The target is class E vacuolar protein-sorting machinery protein HSE1, from the Fusarium solani species complex.

Target sequence: MFRASAAGPYDDVVIKATDESFTSEDWGAIIEVCDKVSGDQNGPKEAVQSIIRRLAHRNANVQLYTLEVRFACCLYVSSTNSHIARPCACAKLR

Starting minibinder: SPIAEYYIRMIEGMARQFPQLRDDAEEAIREVRSAAENLSPDEAMERMEEIMAEMLRLARDAYRQ

Here is the predicted structure of the unmutated complex.
């Protein structure tokens, strides 16, 4: 895929969780983003870049879903990875 | 409380997608409302974040099944 050549490691999973055709949040897809990000030491930093790129999308629902991905990932990373300083991880995801 | 209503909406969405969480979601909603009614704004926010983090953990476990 062409989108992977322009993107970081989380762009595909963020795009899947924020599809403009959704009529409501896909919590399974959001959880997948959170799980992948928390499993990588550099995950929060890379996820911030993917979230910023996705927020540039014109569609308001995509923007809303993307903000919910950021919110969920911040809580998820803070609660499931106690060895990483919580303020640093949350700051990267804000 | 608009913030409490936002958390409740998210918890309800999780329960719709993962029906095995229904009982946990109902308890979480009660706890969000209790926090909004009984705690200071700062304490309520912290409590709601704790509740949501636990719901996310339960949803992760359900998703992996």
């Amino acid at each position: 895929m062409f989108r992977a050549s322009a993107a970081g490691p989380y762009d595909d999973v963020v795009i899947k969780a924020t599809d403009e055709s959704f009529t409501s949040e896909d919590w399974g897809a959001i959880i997948e983003v959170c799980d992948k990000v928390s499993g990588d030491q550099n995950g929060p930093k890379e996820a911030v870049q993917s979230i910023i790129r996705r927020l540039a999308h014109r569609n308001a629902n995509v923007q809303l879903y993307t903000l919910e991905v950021r919110f969920a990932c911040c809580l998820y990373v803070s609660s499931t990875n106690s060895h990483i300083a919580r303020p640093c991880a949350c700051a990267k995801l804000r | 409380s608009p913030i409490a209503e936002y958390y409740i909406r998210m918890i309800e969405g999780m329960a719709r997608q993962f029906p095995q969480l229904r009982d946990d979601a109902e308890e979480a909603i009660r706890e969000v409302r209790s926090a909004a009614e009984n705690l200071s704004p700062d304490e309520a926010m912290e409590r709601m974040e704790e509740i949501m983090a636990e719901m996310l953990r339960l949803a992760r476990d359900a998703y992996r099944q």

All structures and outcomes here are computed rather than measured, with each change in binding reflecting how a structure prediction model scores that variant's interface.

The first design, M10V in the binder's first helix, is less likely to bind, by the model. Valine still rests against the target's W27, as methionine does, but the binder's M52 loses that ring while its Y6 gains the target's F71. A β-branched side chain may sit poorly in this stretch of helix.

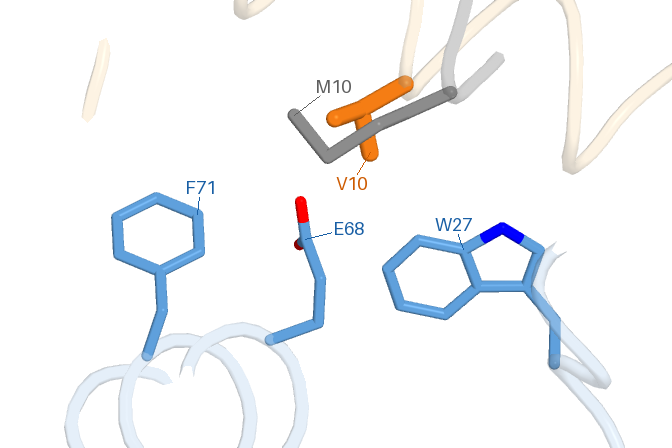
M10V beside target W27, E68 and F71, with the old side chain in gray, the new one in orange and target residues in blue. These views use one predicted model apiece and draw its polar contacts as dashes; the text counts only contacts that most of the models share.

With Q17L, predicted affinity decreases sharply. This helix 1 glutamine hydrogen-bonds to the target's D26 and the backbone of W27 and G28, and also lies against W27. Leucine's side chain cannot form those bonds, which probably explains the loss, though the model cannot place this design reliably enough to show its contacts.

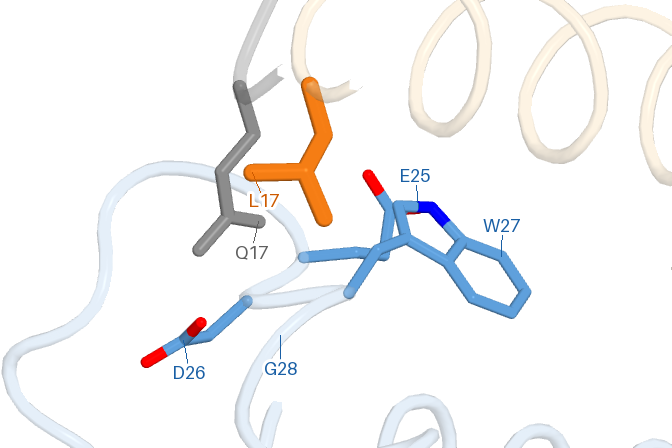
Q17L with target E25, D26, W27 and G28.

R9M, also in helix 1, leaves predicted affinity about where it was. The arginine forms a salt bridge with the target's E25, whereas methionine only grazes E25 and E68. The bridge appears dispensable, but removing it brings no gain, so the starting design stays.

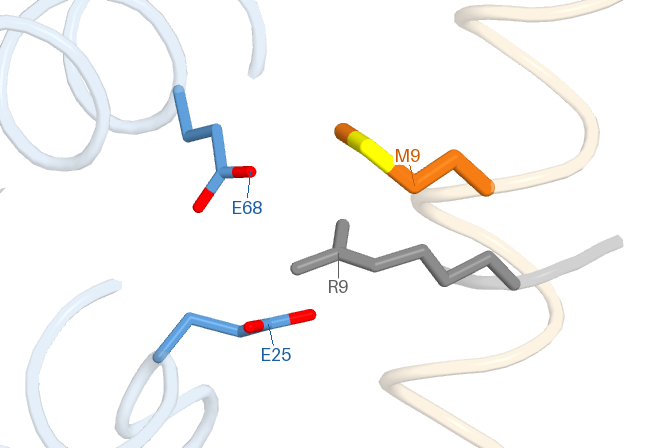
R9M near target E25 and E68.

In helix 3, R57H is predicted to stabilize the complex greatly. The arginine has no consistent partner on the target, while histidine lies against Y76 and T80 and hydrogen-bonds to S79. Nearby, the binder's L56 trades the target's L75 for I31 and Y76, and its R60 settles against D35. A compact polar ring seems to suit a patch that mixes an aromatic surface with hydroxyl groups. This becomes the best design so far.

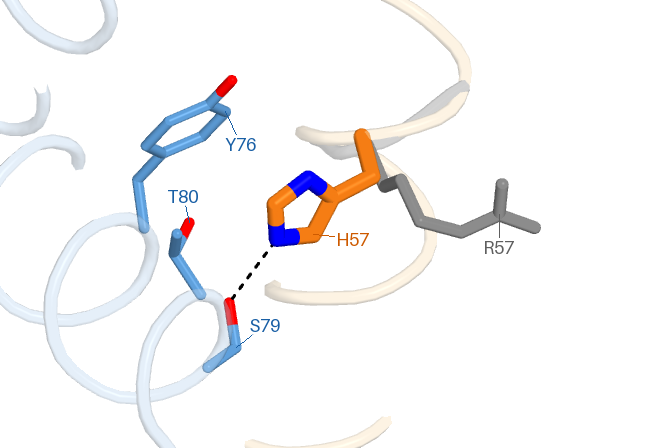
R57H with target Y76, S79 and T80.

Adding M14L makes no real difference to the score. Both side chains reach from helix 1 to the target's W27, and the binder's H57 picks up a hydrogen bond to T80 with no evident benefit. Either aliphatic residue seems adequate for covering the tryptophan, and M14 is kept.

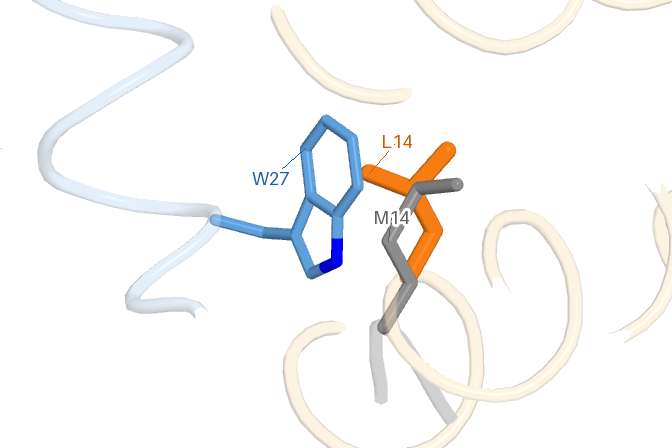
M14L next to target W27.

The R60F design is far inferior by the score. From helix 3, arginine lies along the target's I31, D35 and Y76, with a salt bridge to D35 and a hydrogen bond to Y76. Phenylalanine touches the same residues but makes neither polar interaction, and the binder's L56 and A59 both lose I31. The likely trouble is a rigid, nonpolar ring beside a carboxylate, along with the disturbed packing around it.

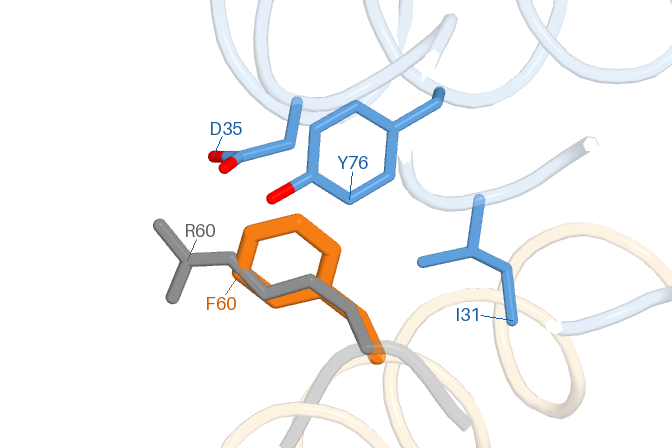
R60F among target I31, D35 and Y76.

Predicted affinity increases with M10N. In the best design so far, methionine touches the target's W27 and F71; asparagine keeps W27, gives up F71 and hydrogen-bonds to E68. A small polar residue plausibly suits this acidic neighbor better than either methionine or valine. The swap is carried forward alongside R57H.

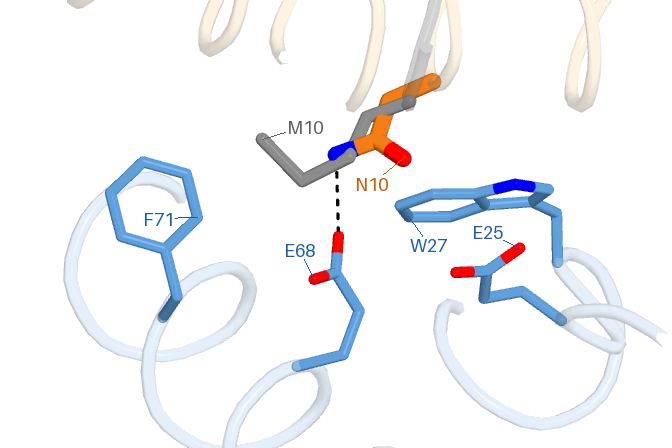
M10N with target E25, W27, E68 and F71.

L56V is predicted to destabilize the complex severely. Leucine extends from helix 3 into a hydrophobic patch formed by the target's W27, I31, A72 and Y76, and the shorter valine reaches only Y76. Other contacts fall away too, including binder H57 against target Y76 and binder E49 against target L75. Valine appears to leave the center of the interface underfilled.

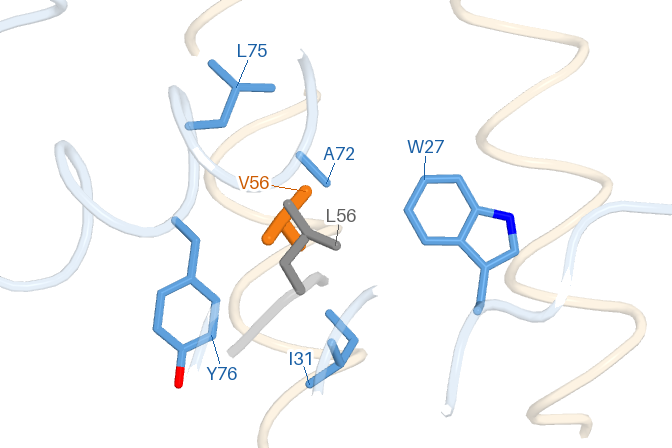
L56V facing target W27, I31, A72, L75 and Y76.

By the model, A53V is about as likely to bind as the best design so far. Alanine, on helix 3, only brushes the target's L75 and S79, and valine makes fuller contact with both. Meanwhile, the binder's L56 loses Y76 and its R60 loses D35, salt bridge included. The gains and losses may cancel, and A53 stays.

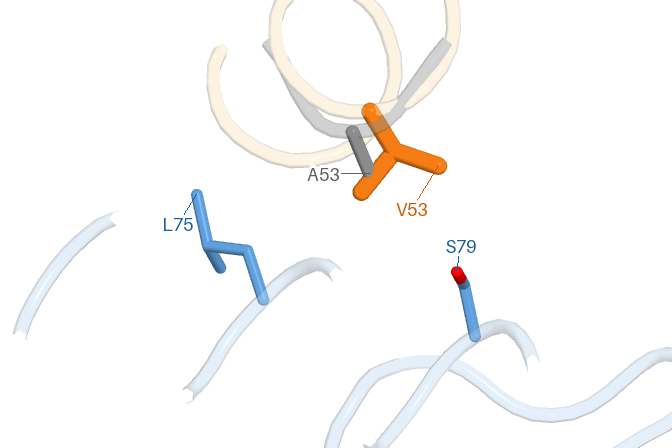
A53V beside target L75 and S79.

Back in helix 1, Y6W is inferior by the score. Tyrosine and tryptophan each hydrogen-bond to the target's E68 and lie against E68 and F71. The contacts do not explain why the larger ring fares worse.

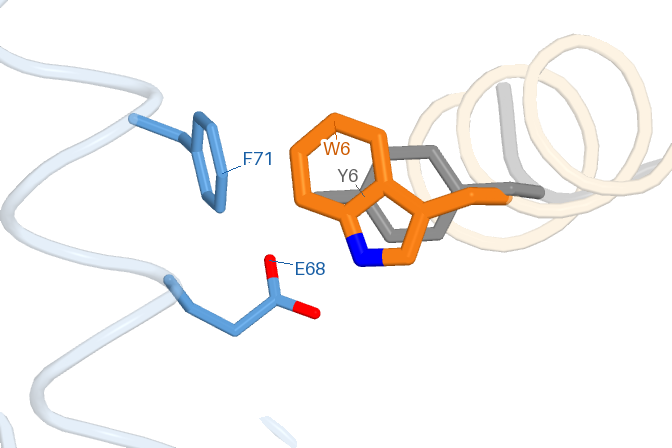
Y6W with target E68 and F71.

H57Q decreases predicted affinity. Glutamine preserves the hydrogen bond to the target's S79 but loses histidine's packing against Y76 and T80, and the binder's L56 shifts from I31 and Y76 to L75. This suggests that the hydrogen bond alone is not enough and that the ring's fit matters.

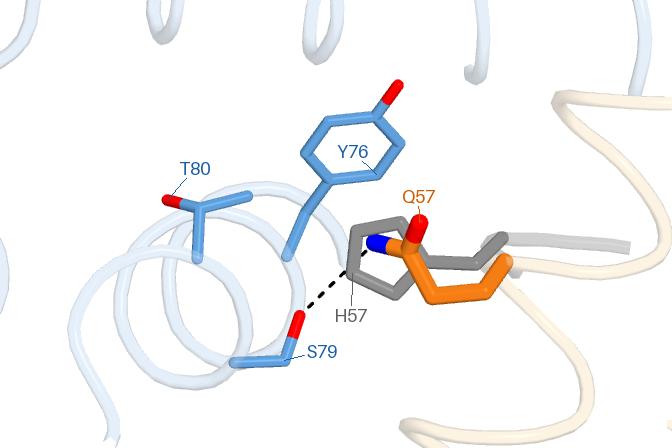
H57Q near target Y76, S79 and T80.

Restoring the starting residue with H57R makes the design less likely to bind, by the model. This time arginine does hydrogen-bond to the target's S79, but like glutamine it misses Y76 and T80. Both flexible polar side chains thus fall short in the same way, which supports the case for the ring. H57 is retained.

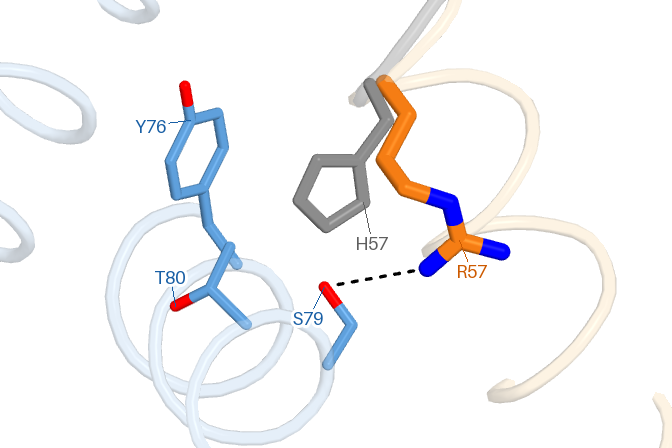
H57R alongside target Y76, S79 and T80.

Predicted affinity holds roughly steady with N10S. Serine still touches the target's W27 but lacks asparagine's hydrogen bond to E68. That bond is therefore unlikely to be the main reason M10N helps; being small and polar fits the results at this position better. N10 remains in place.

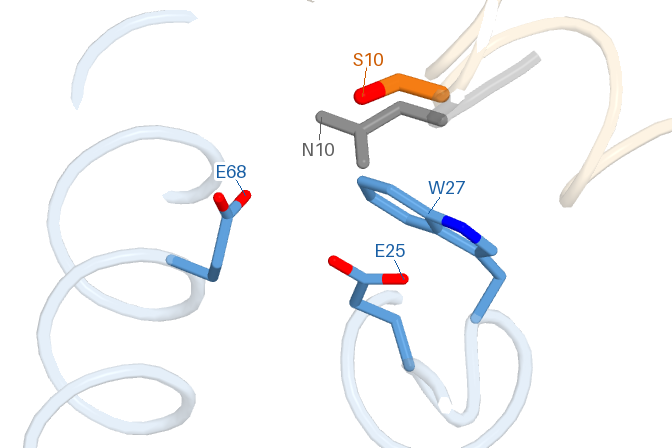
N10S with target E25, W27 and E68.

M14F is much less likely to bind, by the model. Phenylalanine keeps methionine's contact with the target's W27, but the neighbors rearrange: the binder's Q17 loses its hydrogen bond to D26, and its F18 moves from W27 and G28 to I31. Since leucine is tolerated here, the bulky ring probably pushes those residues out of position.

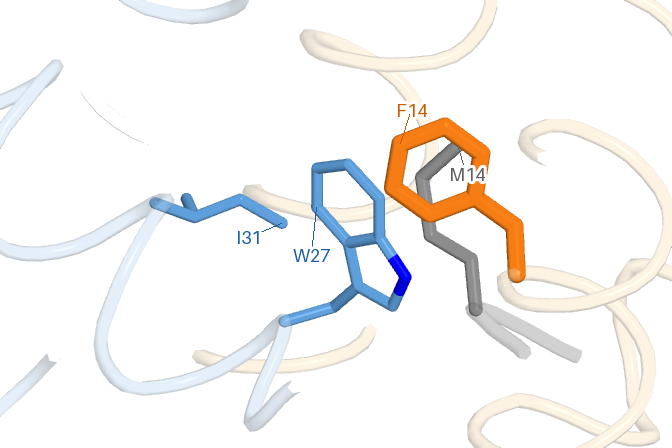
M14F beside target W27 and I31.

L56P brings a steep decrease in predicted affinity. The model finds no dependable arrangement for this complex, so there are no new contacts to compare. Proline removes the side chain that covers the target's W27, I31, A72 and Y76, and because it lacks a backbone NH, it probably distorts helix 3 as well.

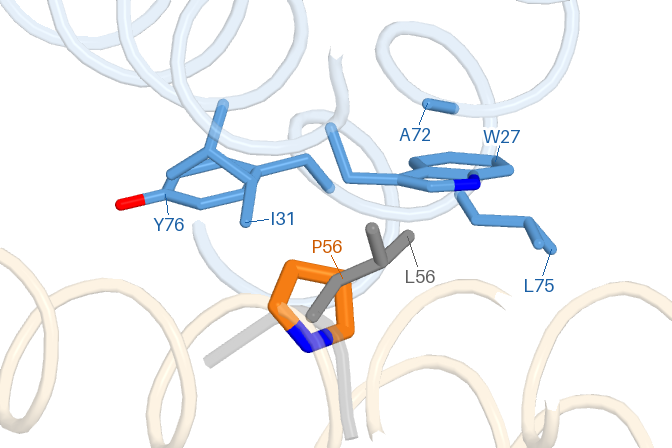
L56P with target W27, I31, A72, L75 and Y76.

A larger residue at the same spot, L56F, is far inferior by the score. Phenylalanine keeps the target's W27, A72 and Y76 but exchanges I31 for L75. Around it, the binder's F18, M52 and Y63 lose G28, W27 and I31, respectively. Taken with valine and proline, this points to a site that needs leucine's shape as well as its hydrophobicity.

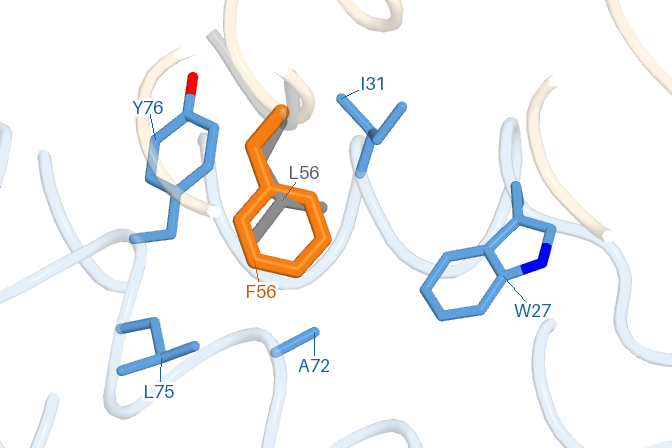
L56F among target W27, I31, A72, L75 and Y76.

R64L is predicted to leave the stability of the complex essentially unchanged. Near the end of helix 3, arginine forms a salt bridge with the target's D35, while leucine makes no lasting contact. The binder's R60 also loses its hydrogen bond to Y76. These interactions seem to add little in this setting, and the swap is not carried forward.

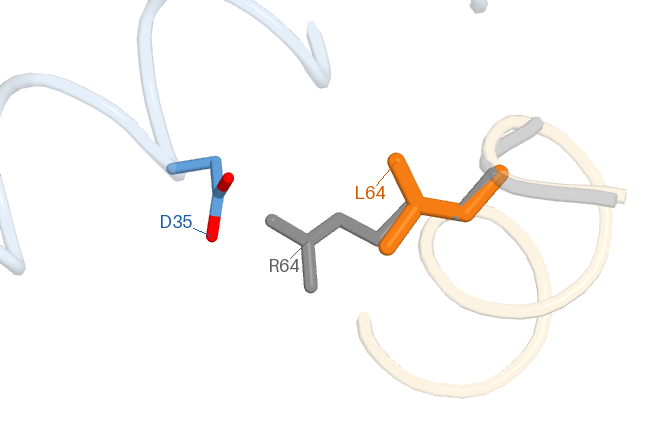
R64L near target D35.

With A59V, the design is more likely to bind, by the model. Alanine on helix 3 touches only the target's I31, whereas valine spans I31 and W27. The added nonpolar bulk probably fills spare room beside the tryptophan, outweighing the packing lost between binder R60 and target D35. The swap is kept.

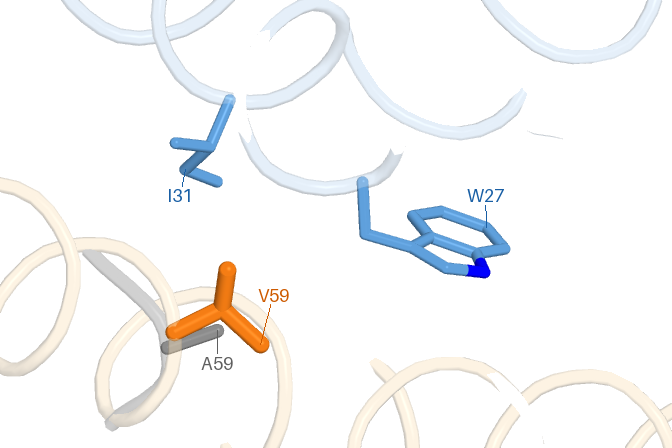
A59V with target W27 and I31.

The best design overall is M10N+R57H+A59V, which is far superior to the start by the score and has a confidently predicted interface.

Final sequence: SPIAEYYIRNIEGMARQFPQLRDDAEEAIREVRSAAENLSPDEAMERMEEIMAEMLHLVRDAYRQ

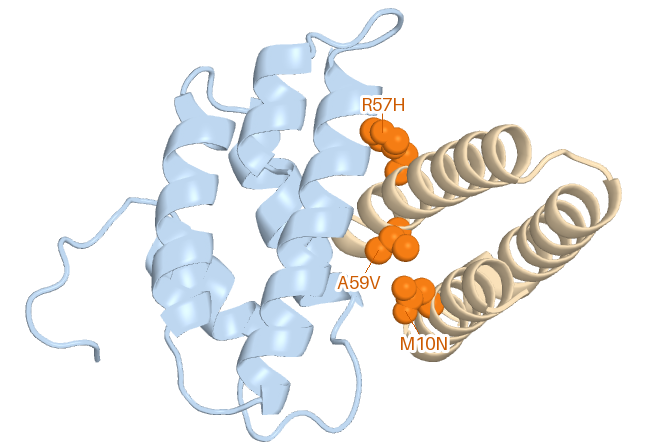
The whole final complex, with the target in pale blue, the binder in pale orange and the side chains of M10N+R57H+A59V as orange spheres.

The predictions favor a binder that closely covers the target's W27, I31, A72 and Y76 with aliphatic side chains of the right size: leucine at 56, valine at 59, and methionine or leucine at 14. Around that core, they favor glutamine at 17 for the target's D26 and the adjoining backbone, histidine at 57 for Y76, S79 and T80, and arginine at 60 beside I31, D35 and Y76. Near the target's E68, binder position 10 does best with a small polar residue, asparagine or serine, and position 6 does better with tyrosine than tryptophan. The binder's Y7, F18, E49, M52 and Y63 also line the modelled interface, though no swap tests them.

The swaps to avoid, by the same predictions, are phenylalanine at 14, 56 or 60, valine or proline at 56, leucine at 17, valine at 10, and glutamine or arginine in place of H57. The salt bridges from binder R9 and R64 can each go at little predicted cost, so the model appears to care more about a snug hydrophobic center and the polar residues fitted closely around it.